Q: A lone tyrosine sits among aliphatic and polar side chains at a site on the target, a YhcH/YjgK/YiaL family protein from a Candidatus Melainabacteria bacterium.

The target sequence is: MIKNSLKYTKNYYNLSDKIKLALKYLEQNDLKERENGRYDILGDDIYINIQDYTSKPETQGKWEAHRKYIDIQFMIKGSERIGVGEIDNYQKSEAYDEEKDLEFLNTTNDKHQFINMNENDFIILYPQDVHMPQIAMDTPSYVKKAVVKISI

The starting design, a 72-residue minibinder, is: QNHQSSEEQIKELEKAIDIVREMKEEVKEFMKKSGGKGKKEFKKILFDLEEIILLLQEELKKEKKKLKKKKQ

Co-folded model of the target and the binder:
Amino acid sequence: MIKNSLKYTKNYYNLSDKIKLALKYLEQNDLKERENGRYDILGDDIYINIQDYTSKPETQGKWEAHRKYIDIQFMIKGSERIGVGEIDNYQKSEAYDEEKDLEFLNTTNDKHQFINMNENDFIILYPQDVHMPQIAMDTPSYVKKAVVKISI
Amino acid sequence: QNHQSSEEQIKELEKAIDIVREMKEEVKEFMKKSGGKGKKEFKKILFDLEEIILLLQEELKKEKKKLKKKKQ
């Protein structure tokens, strides 16, 4: 996984052409007033989900992973923590959902960390990066987030 | 730049963005009509058109910043 601020996105342009395009989209488009929903950047190859919610206690979080897409999660408003671990330390708890590109997992140990995500932070999550998003920093609070999906 | 005002340049950039967005939609329609033939080539064109839109948006931001500084 890669975590940084929107002001340093240029450091990651060499990862792939699709990641560069997605990062540039986040740089050039103000998402603060963007309505919730899915927006296609390049059809199913690159799309963005805009969503909002109240962050939750760690005890209510779920570990998840994706097989077909890379996530770039970007904090439009508010703050949260995202748990991140390596998939080899997890066991699947439910069958993989092909349509949603989603599986849930349980940890087998404590080999994970929580990453602080403040406004204008982004995190790049590959298929091996099992993650628990939407976790409160202290108390539950409002969050608006973009999740960019980049096909592998 | 001295030959064209920042306000005129902003209008031209907005027009250019609209034109490229229209081109992108036309390519999408051709891709649908082709029944999947040339899918890789059409995706490359769509990618390039999106890159152009993003570059034009970057230039538009620069011109808007110049105009805002002139009005201060």

How do the two meet?

A: Every structure and outcome here is a computed prediction, untested by experiment. The binder's second helix lays F47, E50, E51 and L54 against target L21, with L54 also reaching that tyrosine, Y25. At one end, binder K43 forms a salt bridge with target D45. At the other, binder Q57, E58 and K61 gather around target Q28. From the first helix, binder K24 hydrogen-bonds to the backbone of target I41.

Q: With that as the working design, what does K24Q/F47R/E58T do?

A: Predicted binding is much weaker. The swaps alter the binder lysine that bonds to target I41, shorten the side chain against target Q28, and put a charge where F47 lies on target D17, K18, L21 and L42. Arginine probably suits those leucines poorly, but the variant has no reliable placement to show which swap matters.

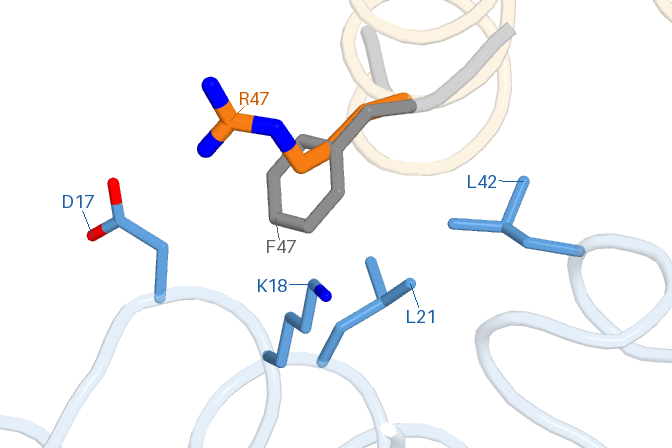
Binder F47R, with the variant overlaid on the earlier pose, shows the old side chain in gray, the new in orange, and target D17, K18, L21 and L42 in blue. These views use one predicted model apiece and draw its polar contacts as dashes; the text goes by what most predictions agree on, which may be fewer bonds.

Q: What about K28Y/E58G?

A: This variant is predicted to bind more tightly and becomes the working design. On the first helix, binder K28 has no lasting contact, whereas Y28 rests on target G43, where the lack of a side chain may let a ring approach the backbone. On the second, binder G58 only grazes target Q28, which E58 lay against. Either swap could supply the gain.

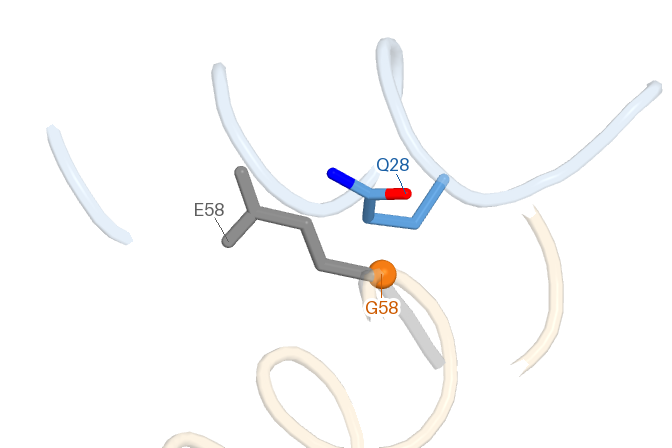
Binder E58G is shown beside target Q28.

Q: How does E50L/Q57F fare?

A: It is predicted to bind far more weakly. In the working design, E50 lies against target L21 and I41, and binder Q57 hydrogen-bonds to target N29. A phenylalanine side chain cannot make that bond, which may contribute, though the new contacts are uncertain.

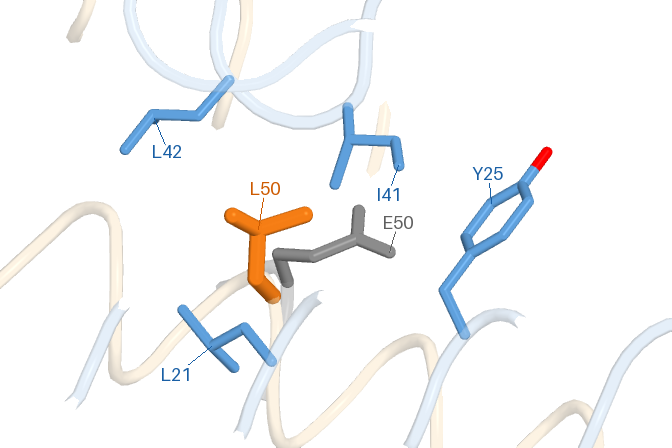
Binder E50L appears with target L21, Y25, I41 and L42.

Q: And S5E/E50L/K62D?

A: Predicted binding is far weaker. Binder L50 keeps target L21 and I41 and adds L42, while binder positions 5, in a loop, and 62, on the second helix, stay off the target. Binder E51 gains a salt bridge to target K20, and binder L54 leaves target Q28. These contacts do not explain so large a drop.

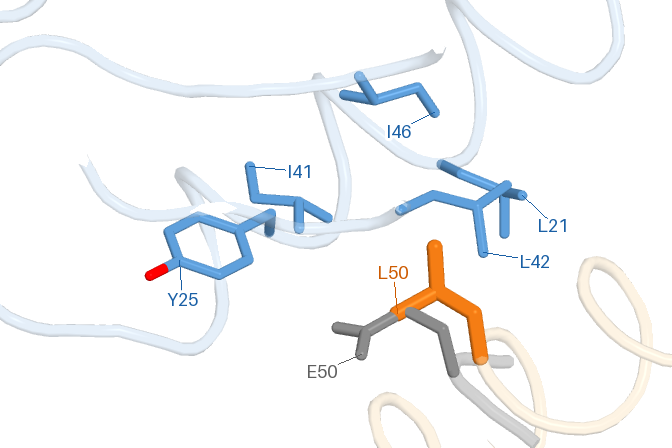
Target L21, Y25, I41, L42 and I46 are drawn around binder E50L.

Q: What happens with E8T/L46A/L55P?

A: Predicted binding is stronger, and all three swaps enter the working design. Binder positions 8 and 55 make no steady contact before or after, and A46, on the second helix, brushes target L42 as L46 did. Elsewhere, binder L54 loses target Q28, but binder Y28 now leans on target L42 and hydrogen-bonds to target D45 and the D44 backbone. The smaller alanine may give the tyrosine room, or the proline may bend the second helix.

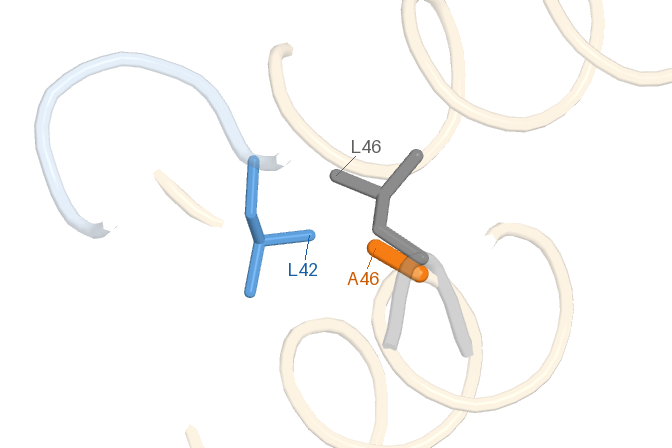
Binder L46A is shown next to target L42.

Q: What comes of K24N/K43I?

A: The variant is predicted to bind much more weakly, with no dependable docking position. Isoleucine cannot replace the salt bridge from binder K43 to target D45, although it removes a like charge near target K18. Asparagine may be too short to reach the target I41 backbone as binder K24 does.

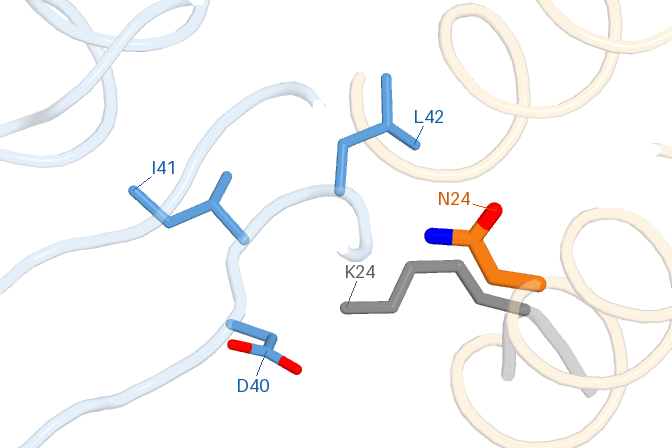
Binder K24N appears with target D40, I41 and L42.

Q: How about A46L/K61V?

A: Much weaker binding is predicted. Binder V61 still touches target D30 but loses the lysine's hydrogen bond to the target E27 backbone. Binder L46 only skims target L42, as alanine does, yet binder Y28 loses its recent gains with target L42, D44 and D45, while binder L54 regains target Q28. That reversal suggests a small residue at 46 helps seat the tyrosine, though either swap could drive the loss.

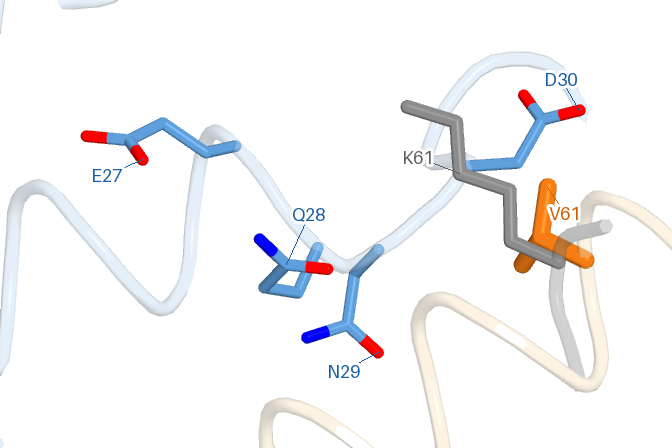
Binder K61V is drawn with target E27, Q28, N29 and D30.

Q: What does F47R/G58A give?

A: Predicted binding is far weaker, and the complex has no trustworthy arrangement. Binder position 58, barely in reach of target Q28, gains just a methyl group. Arginine again replaces the ring beside target L21 and L42, so a charge on that hydrophobic patch is the likelier cause.

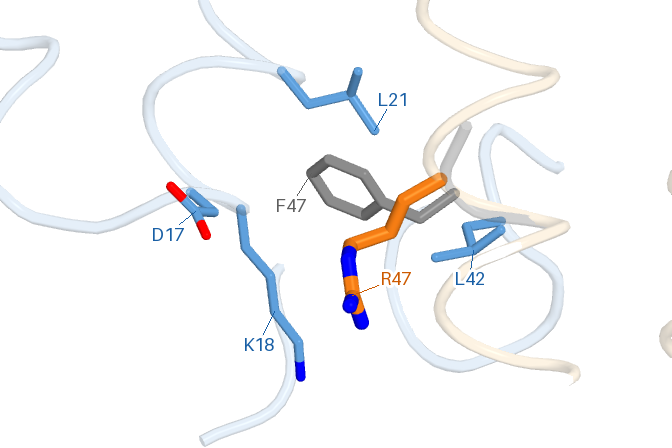
Binder F47R, with the variant superimposed on the earlier pose, is shown with target D17, K18, L21 and L42.

Q: And K24A/E51F?

A: It is predicted to bind much more weakly. Alanine cannot make binder K24's hydrogen bond to target I41, and binder position 51 trades a glutamate lightly touching target L21 for a bulky ring. Without a settled placement, the two effects cannot be separated.

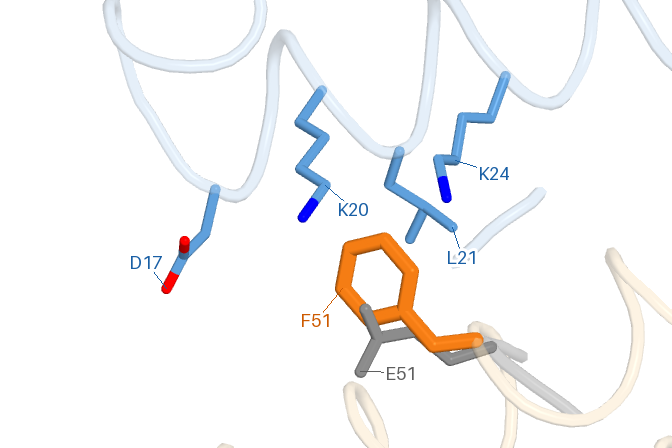
Binder E51F appears alongside target D17, K20, L21 and K24.

Q: What is the result of F47V/E50L?

A: This variant is predicted to bind more tightly and takes over as the working design. Binder V47 keeps target L42 but gives up D17, K18 and L21. Binder L50 meets target L21 and I41 as the glutamate did, now with a nonpolar side chain that matches them. Binder E51 also settles onto target L21 as binder L54 leaves it. Both earlier E50L variants retain F47 and lose ground, so leucine may need a smaller neighbor, although their other swaps could explain the difference.

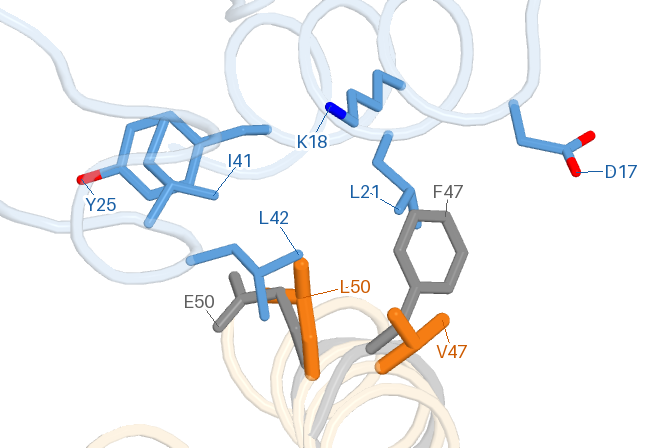
Binder F47V/E50L is shown with target D17, K18, L21, Y25, I41 and L42.

Q: How does F30K/Q57F compare?

A: Predicted binding is weaker. Binder position 30, on the first helix, stays clear of the target. Binder F57 spreads over target Y25, Q28 and N29 but forfeits the glutamine's hydrogen bond to N29. Binder K43 also loses its salt bridge to target D45, and binder V47 its contact with target L42, so the wider packing apparently fails to compensate.

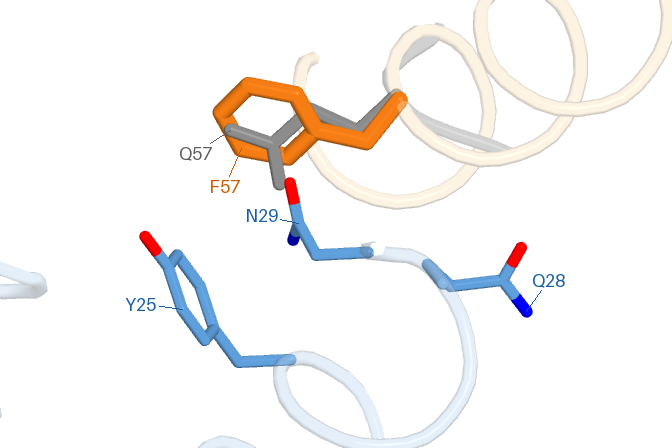
Binder F57 replaces Q57 beside target Y25, Q28 and N29.

Q: What about K15V/Q57F?

A: Here predicted binding is much weaker, and the binder's position is uncertain. Binder K15, on the first helix, has no stable target contact to lose, while Q57F removes the amide that bonds to target N29. Valine also favors helices less than lysine, which might add to the cost.

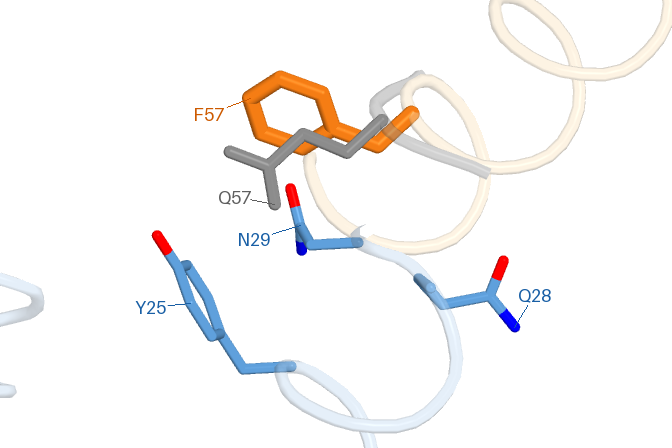
Target Y25, Q28 and N29 are drawn near binder Q57F.

Q: And E22K/Q57F?

A: This one is predicted to bind more weakly. Binder position 22, on the first helix, has no regular target partner with either charge. Binder F57 again trades the hydrogen bond for packing against target Y25, Q28 and N29, and binder V47 again leaves target L42. The ring may shift how the whole helix sits.

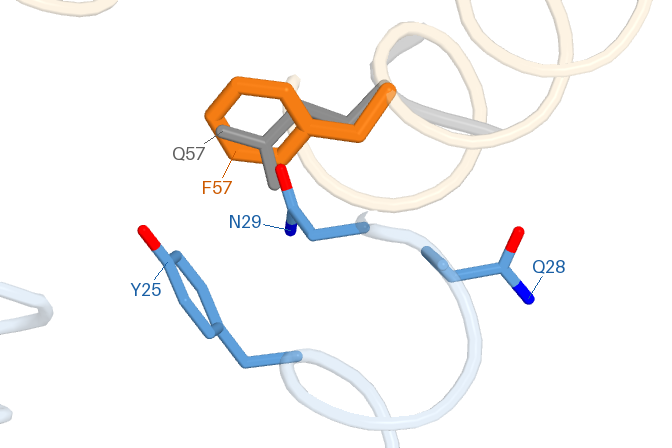
Binder Q57F is shown with target Y25, Q28 and N29.

Q: What does D18A/Q57F do?

A: Far weaker binding is predicted, with no clear bound arrangement. Binder D18, on the first helix, does not steadily touch the target, so the evident loss is binder Q57's bond to target N29. The contacts leave the size of the drop unexplained.

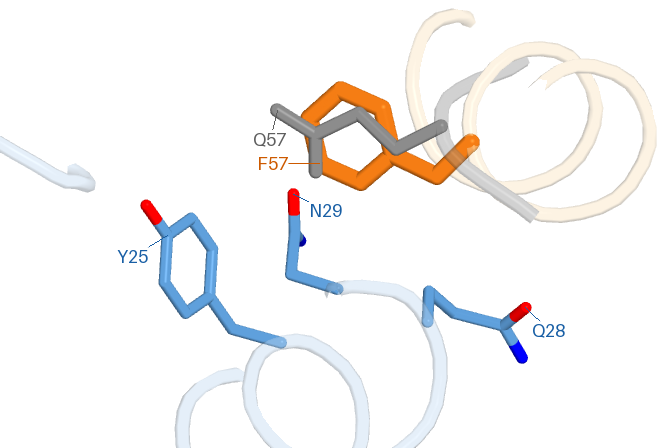
Binder Q57F, with the variant placed on the earlier pose, appears with target Y25, Q28 and N29.

Q: How does Q57F/K62D turn out?

A: It is predicted to bind much more weakly and cannot be placed reliably. Binder K62 has no consistent target contact, and the amide facing target N29 is gone again. Q57F never appears alone, but its losses with varied partners suggest that the glutamine matters.

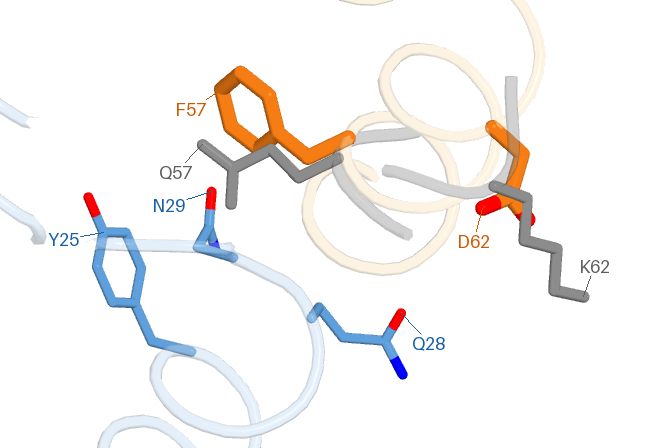
Binder Q57F/K62D is drawn with target Y25, Q28 and N29.

Q: What happens with K11A/E14R?

A: Predicted binding is essentially unchanged, so the working design stays. Both binder positions lie on the first helix and engage the target neither before nor after, which probably explains the tolerance.

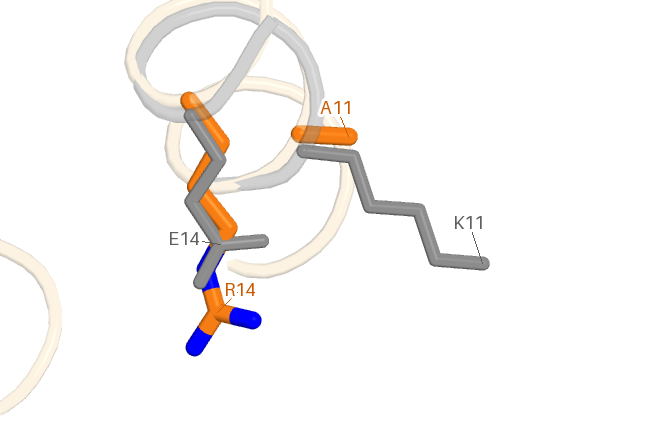
Binder K11A/E14R is shown with no target residue near enough to draw.

Q: And A46Y/G58S?

A: Predicted binding is far weaker. Binder A46 and G58 only graze target L42 and Q28, respectively, and both swaps add bulk. A tyrosine at 46 may crowd the target loop where binder Y28 sits, but there is no credible pose to confirm it.

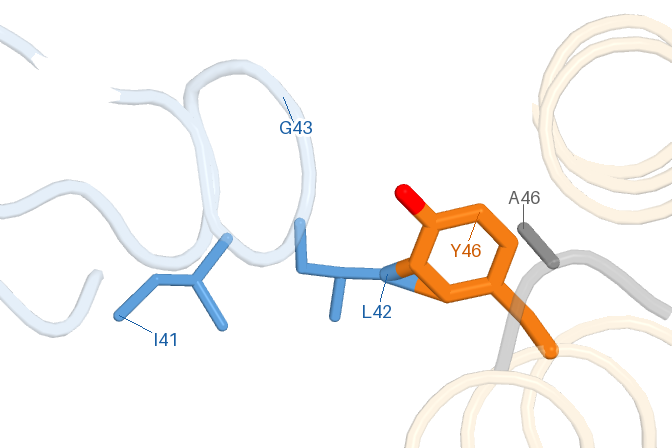
Binder A46Y appears with target I41, L42 and G43.

Q: Which design comes out best overall?

A: The one carrying E8T/K28Y/L46A/F47V/E50L/L55P/E58G. It is predicted to bind much more tightly than the start, with a confidently modelled interface.

Its sequence is: QNHQSSETQIKELEKAIDIVREMKEEVYEFMKKSGGKGKKEFKKIAVDLLEIILPLQGELKKEKKKLKKKKQ

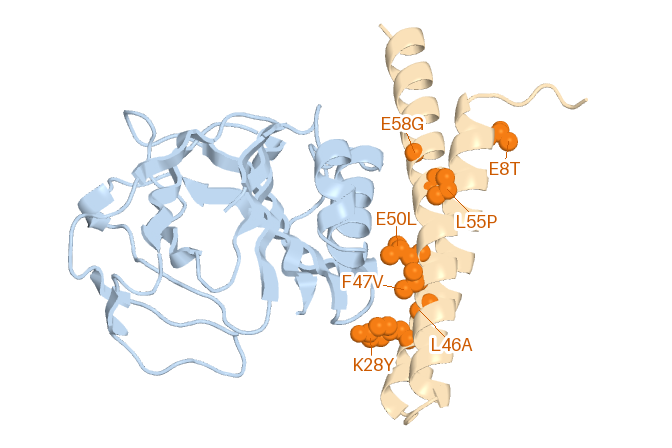
The whole final complex shows the target in pale blue, the binder in pale orange, and side chains that differ from the start as orange spheres.

Q: So what does this target want from a binder?

A: The predictions favor a compact nonpolar center, with binder V47 on target L42, binder L50 on target L21 and I41, and binder L54 on target K24 and Y25. Binder E51 also rests on target L21. Over the target's L42 to D45 stretch, they favor a tyrosine at binder 28, able both to pack and to hydrogen-bond.

Polar side chains hold the edges. Binder K24 and K61 reach the backbones of target I41 and E27, binder K43 pairs with target D45, and binder Q57 bonds to target N29. The predictions lean toward small residues at binder 46 and 58, and away from arginine at 47, phenylalanine at 57 or replacing those lysines. Because every variant combines swaps, each single-position preference remains an inference.